A nanobody against a PadR family regulator

A protein surface built around glycine and proline offers few side chains to grip. A binder must fit closely against exposed backbone while accommodating the tyrosines and charged residues nearby. This is the problem posed by a site on a PadR family transcriptional regulator from an Acidobacteriota bacterium. All structures and changes in binding described here come from computation, and none has been checked by experiment.

Target sequence: MDVLTRNEFHVLLALLDGPRHGYGIMQDVKELTSGELKLGPGTLYTAIARLERAGLIGECEADADRRRCYRITRKGKSAASEEAERLRALVRAARKGGLLPNAS

Starting nanobody: QVQLVETGGGLVQAGGSLRLSCAASGNTSSIIAMGWYRQAPGKQRELVAAIMRDGMTMYADSVQGRFTISRDNAKNAVYLQMNSLTPEDTAVYFCNAFEVLGDDYDDEYDYWGQGTQVTVSS

A model of the two together, with the target as the first chain:
Amino acid sequence: MDVLTRNEFHVLLALLDGPRHGYGIMQDVKELTSGELKLGPGTLYTAIARLERAGLIGECEADADRRRCYRITRKGKSAASEEAERLRALVRAARKGGLLPNAS
Amino acid sequence: QVQLVETGGGLVQAGGSLRLSCAASGNTSSIIAMGWYRQAPGKQRELVAAIMRDGMTMYADSVQGRFTISRDNAKNAVYLQMNSLTPEDTAVYFCNAFEVLGDDYDDEYDYWGQGTQVTVSS
């Protein structure tokens, strides 16, 4: 299984609290990263296509909204957890190397 | 390479309508999305609307229900119908095209038009 890209991981994070349409995902990622990551429609579309192909997200039933809606799958939650643990290990290594002061 | 030409901007009274057009030329075979962004003075460029190769559309919340994006695949053109305009819609509107190349979709490129001014008077 390929390693999640930064964009793919953030899309999964945005979907942890429930289904979202694409504009909602873009806004959630912007808020989550305090504006550092701003997904455009094309970049989001590419990430969604890759995540859907891998079975990590799926299309949800759109009600009267008429907008395509996405949800994270059980496999997607597992993949996001694996990536989160990888990042946790890197933070631990950075702390041992003195890059993270004790004021956290 | 891709060139984008916007037309249709201008001055309109609040409550009025405008239709923007953007024609893409050059090698458009790898364009997967086209759309419109806008930038008002002193503000960041923001997404207005986008349309994907498969026909899926996205709209900013501020324009949902008032603006409609559409595409003519034969002409490689996109259109933005803007209804119920307010002075807050005043901005330079830029056409955007998004290209993805490569086997892993690793080569991403944005193309931008030079922009067209939309001014909505009260």

Numbering runs sequentially along each chain and follows no antibody scheme. Initially, binder L47, A50, M52 and M58 surround target P41, while binder D54 and D61 form salt bridges with target R68 and R67, respectively. Each variant mutates the best nanobody so far, called the incumbent.

The first variant combines I32Y, M58L, F98P and D104E. In the incumbent, I32 grazes the target, M58 rests on target G22, P41 and L44, F98 covers target G42 and T43, and D104 makes a backbone hydrogen bond with target R50. Predicted affinity is lower. The pose shifts, L58 loses target L44, and P98 and E104 make only marginal contact, so the cost may be shared.

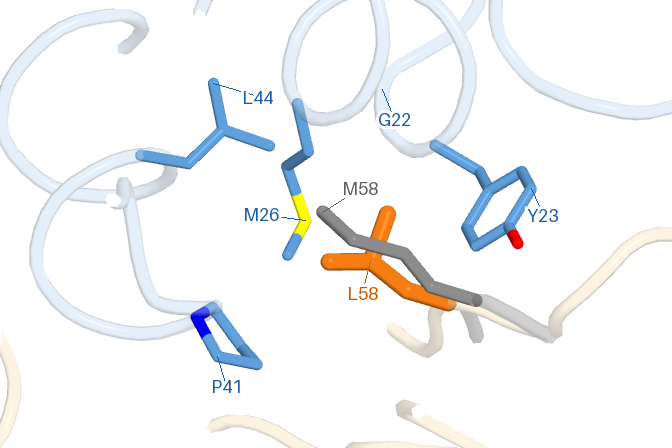
M58L is shown near target G22, P41 and L44, with the old side chain gray, the new one orange and target residues blue. Only one of the repeated predictions is pictured each time, with dashes for its possible hydrogen bonds; some don't hold up in repeat predictions, and the text doesn't count them.

I32F, M56Y, Y59L and F98Y again alter I32 and F98, along with M56, which lies against target Y45 and R68, and Y59, which brushes target Y23 and R67. The set is predicted to diminish binding. Yet F32 now meets target Y45, Y56 adds a hydrogen bond to the backbone of target R68, and Y98 keeps the old packing. These contacts do not explain the loss.

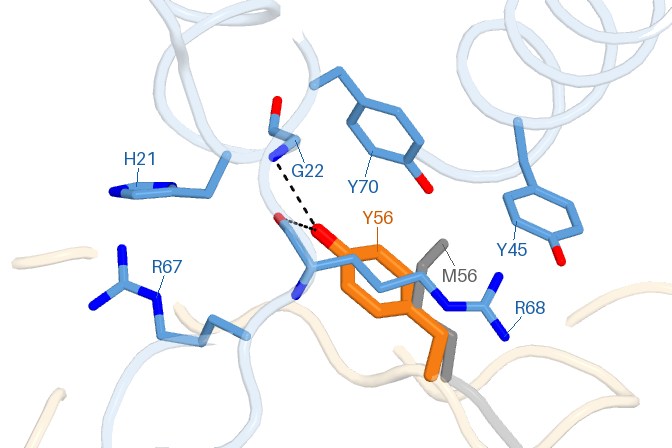
M56Y is shown with target Y45, R67 and R68.

A33F, R53K and E108D change peripheral residues: A33 skims target G42, R53 has no stable partner, and E108 lightly touches target T43 and T46. The combination is predicted to be damaging. No reliable pose emerges, leaving the cause unclear.

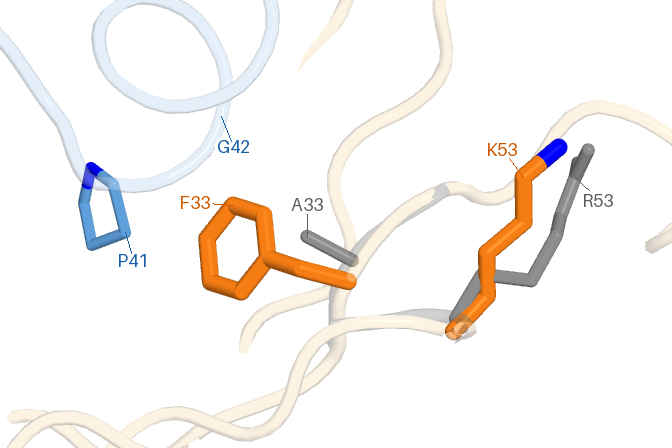
A33F and R53K are shown with target P41 and G42.

Another variant joins A33F and E108D to M52F and M56F. Both methionines lie on target Y45, with M52 also reaching target P41 and M56 target R68. Predicted affinity falls. The complex cannot be modelled with confidence, though rigid rings may fit less readily than flexible methionines.

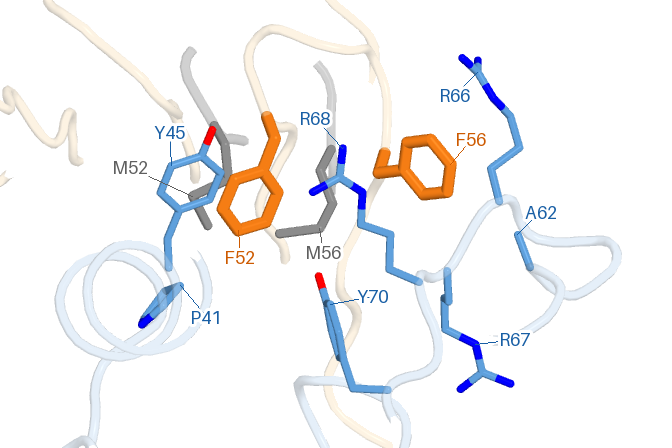
M56F and M52F are shown with target P41, Y45 and R68.

D54N, Y59R, F98Y and D104V come next. Besides pairing with target R68, D54 packs against and hydrogen-bonds to target Y45. These mutations are predicted to weaken binding. N54 keeps only the packing, and V104 trades a hydrogen bond for packing on target R50. The polar losses plausibly outweigh a new hydrogen bond from Y98 to target T43.

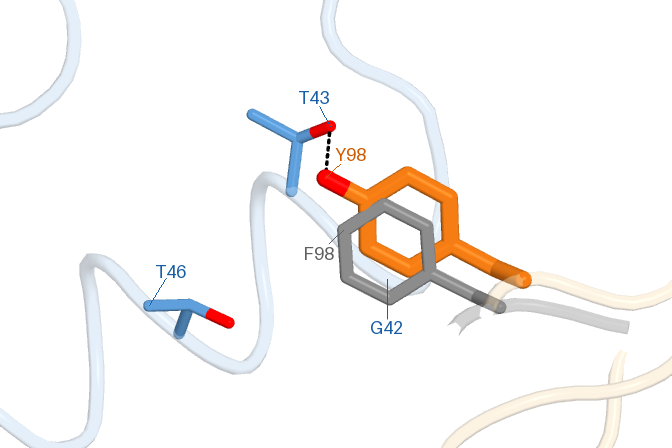
F98Y is shown with target G42, T43 and T46.

A33F, M52F and E108D are then combined with Y105D, at a tyrosine with no lasting target contact. The result is predicted to be damaging. F33 settles on target P41 and G42, F52 retains the methionine's partners, and D108 loses touch with the target. A ring can thus fit at position 33 in the model, and the contacts offer no clear cause.

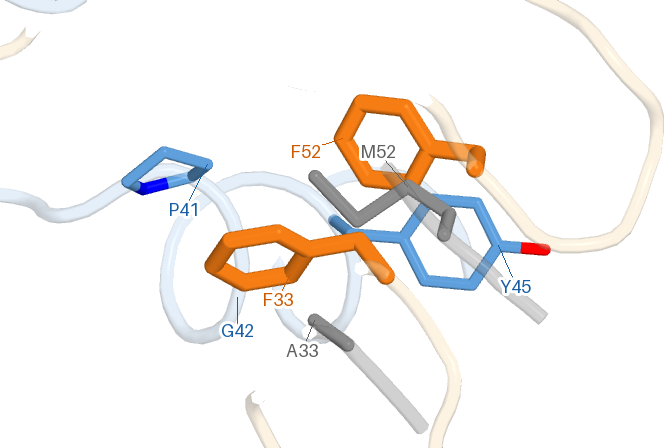
M52F and A33F are shown with target P41, G42 and Y45.

A50Y, M58F and F98L alter the centre, where A50 and M58 meet target P41 and F98 covers target G42 and T43. Predicted affinity is far lower. There is no dependable pose, but crowding of the proline by two new rings is a reasonable guess.

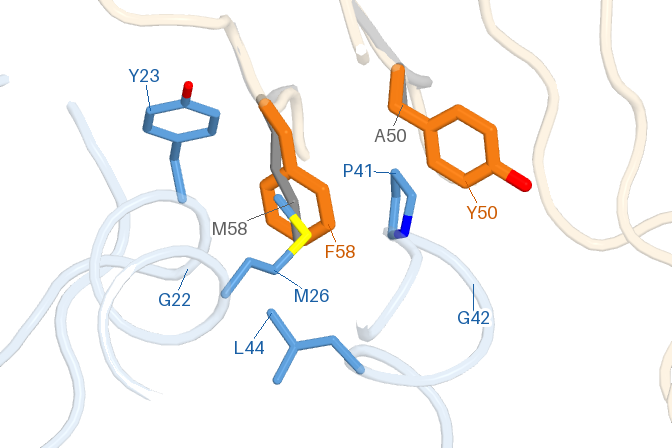
M58F and A50Y are laid onto the incumbent's pose beside target Y23, M26 and P41.

I32T, A33Q, D54N and E108M replace three lightly engaged residues and the aspartate that holds target Y45 and R68. Together they are predicted to diminish binding. The pose is uncertain, although removing the aspartate's charge may contribute.

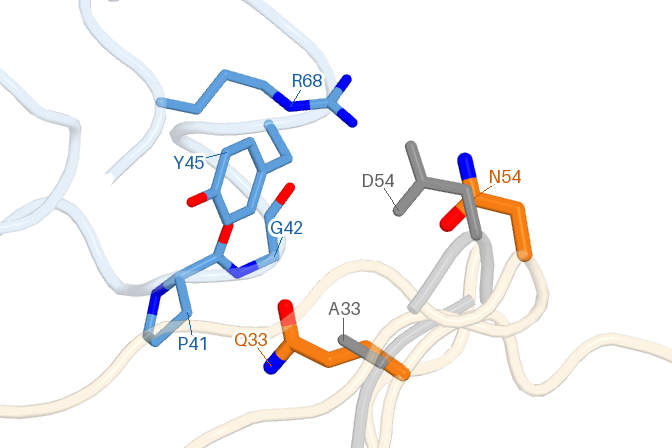
A33Q and D54N are shown with target P41, G42, Y45 and R68.

A33L, Y59F and F98S change two glancing contacts and the ring over target G42 and T43. The predicted damage is large. No trustworthy pose is available, but a small serine might leave that patch uncovered.

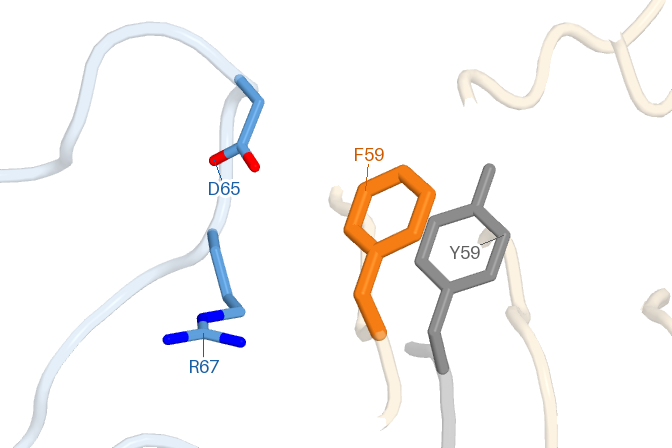
Y59F is shown with target D65 and R67.

The same A33L and Y59F are next paired with D54E, which lengthens the partner of target R68. This set is predicted to be tolerated, with about the same affinity, and the starting design remains the incumbent. L33 gains packing on target P41 and F59 on target R67, but the salt bridges to target R67 and R68 disappear, so gains and losses seem to cancel. The contrast with the preceding variant points toward F98S as the problem there, without isolating it.

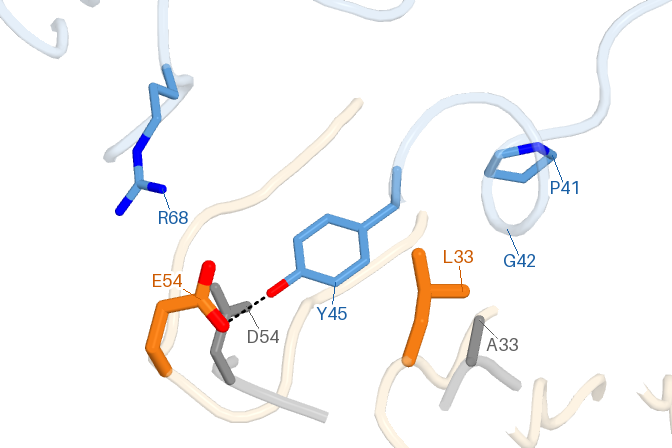
D54E and A33L are shown with target P41, G42, Y45 and R68.

I32V, A33N, M58K and F98Y alter three neighbours of target G42 and the methionine against target G22, P41 and L44. Predicted affinity drops sharply. No convincing pose results, and placing a charged lysine in a nonpolar patch is one possible cause.

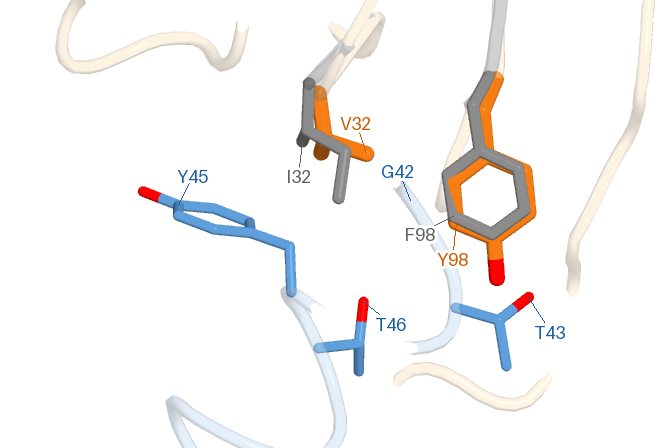
F98Y and I32V are laid onto the incumbent's pose beside target G42, T43, Y45 and T46.

F98Q, D104R and D106R all lie in CDR3, where F98 covers target G42 and T43, D104 bonds to target R50, and D106 has no steady partner. The set is predicted to boost binding and becomes the incumbent. In a shifted pose, Q98 hydrogen-bonds to the backbone of target G42, M58 exchanges target L44 for Y23, and D54 loses its salt bridge. Neither arginine makes stable contact. An amide plausibly suits the accessible backbone of glycine, although the three mutations cannot be credited separately.

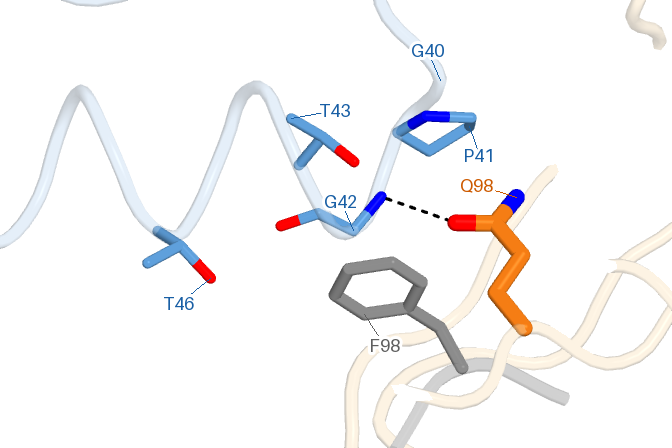
F98Q is shown with target G40, P41, G42 and T43.

On this background, S30R, V100L, L101Y and Y105D replace residues that all lack persistent target contact. The change is predicted to be advantageous, and all four are carried forward. L100 now lies across target G42, T43 and T46, D105 grazes the two threonines, and R30 and Y101 remain unengaged. Elsewhere in the loop, R104 packs against target R50, R106 makes a backbone hydrogen bond with target N7, and D107 forms a salt bridge with target R6. The longer leucine may help seat the whole loop.

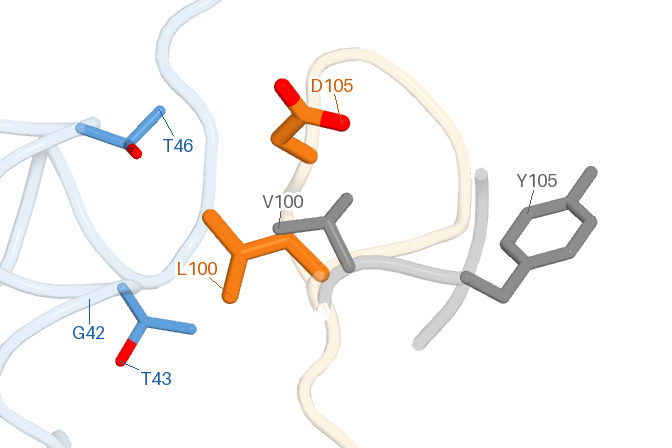
Y105D and V100L are shown with target G42, T43 and T46, the old binder laid onto the new pose.

D54E, T57I, Y59I and D105E follow. In this incumbent, D54 and T57 have no steady partners, while Y59 and D105 only brush the target. Predicted affinity declines. E54 and I59 gain packing, and E105 hydrogen-bonds to the backbone of target R6. However, the links from binder R106 and D107 to target N7 and R6 break, which probably costs more.

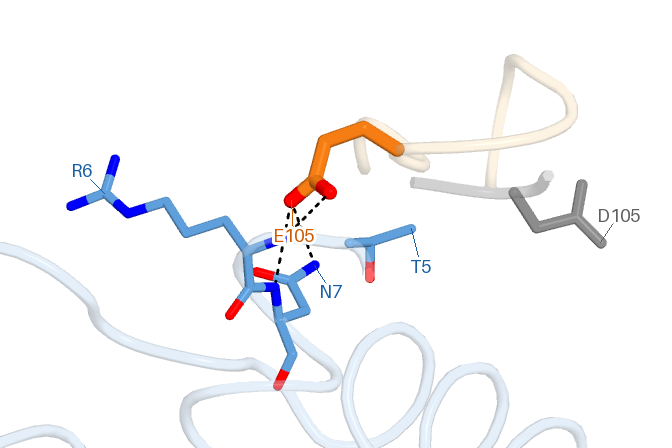
D105E is shown with target T5, R6 and N7, the old binder laid onto the new pose.

Q98F, R104D and R106D restore starting residues, accompanied by E108D. In the incumbent, Q98, R104 and R106 hydrogen-bond to target G42, V3 and N7, respectively, and E108 bonds to target T43 and the backbone of target G40. The variant is predicted to be severely damaging. F98 regains its packing, but all three aspartates disengage and L100 loses target G42. Shorter side chains may fail to reach their partners, and the clustered negative charge may unsettle the loop.

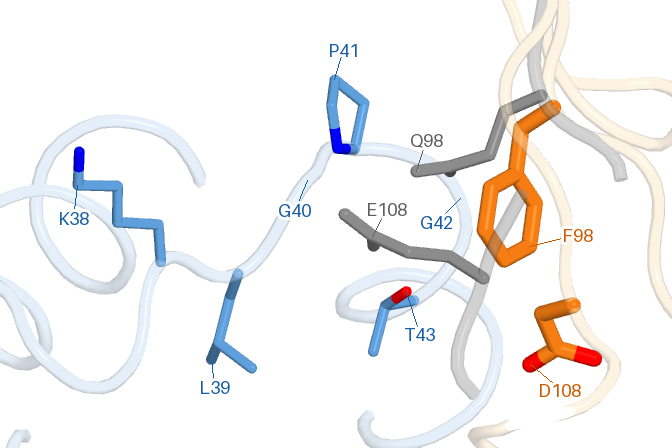
Q98F and E108D are shown with target G40, G42 and T43.

I32S, R104L, D105Y and R106P replace two marginal contacts, along with R104, which touches target V3, T5 and R50, and R106, the partner of target N7. Binding is predicted to diminish. Y105 gains packing on target T5, but L104 and P106 make only faint contact, and the salt bridge from D107 to target R6 is lost. Proline, which restricts the backbone and lacks an amide hydrogen, may disrupt this stretch.

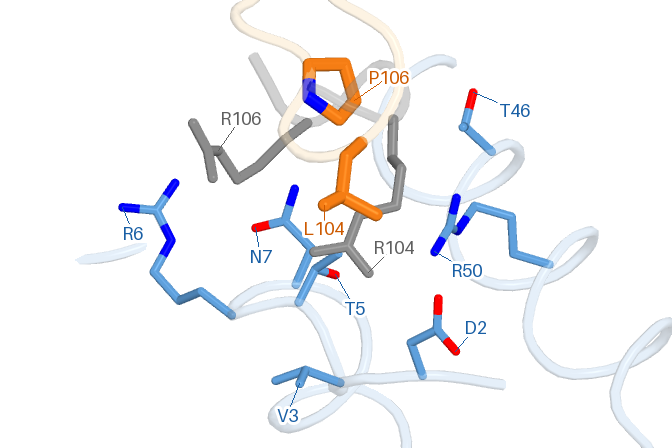
R104L and R106P are shown with target V3, T5, R6, N7 and R50.

The best design overall carries S30R, F98Q, V100L, L101Y, D104R, Y105D and D106R. Its predicted binding is far better than that of the start, with moderate confidence in the modelled interface.

Final sequence: QVQLVETGGGLVQAGGSLRLSCAASGNTSRIIAMGWYRQAPGKQRELVAAIMRDGMTMYADSVQGRFTISRDNAKNAVYLQMNSLTPEDTAVYFCNAQELYGDRDRDEYDYWGQGTQVTVSS

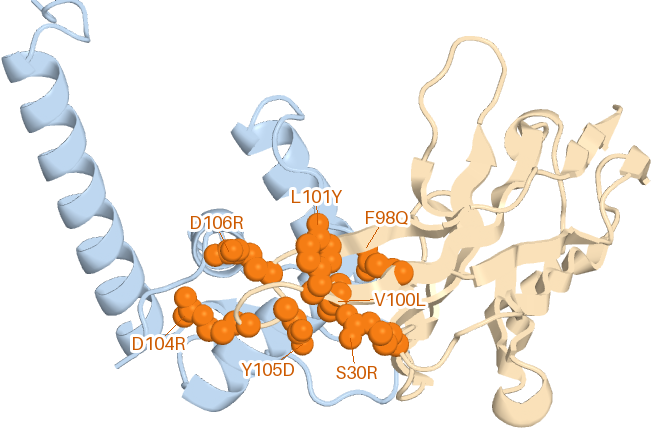
The final complex is shown with the target pale blue, the binder pale orange and the mutated side chains as orange spheres.

The predictions favor a binder that surrounds target P41 with small or flexible nonpolar side chains, here L47, A50, M52 and M58. Binder M56 extends this patch to target Y45 and R68, and D61 pairs with target R67. In CDR3 they favor an amide at 98 for the backbone of target G42, a leucine at 100 over target T43 and T46, an acid at 107 for target R6, and a glutamate at 108 that reaches target G40 and T43. Arginines at 104 and 106 belong to this arrangement, even though R104 sits near the like charge of target R50.

The predictions disfavor sets that put aromatic rings or a charge into the nonpolar CDR2 patch, shorten E108, or add contacts at the expense of those to target R6 and N7. Because every variant changes several residues, these preferences apply more firmly to combinations than to any single mutation.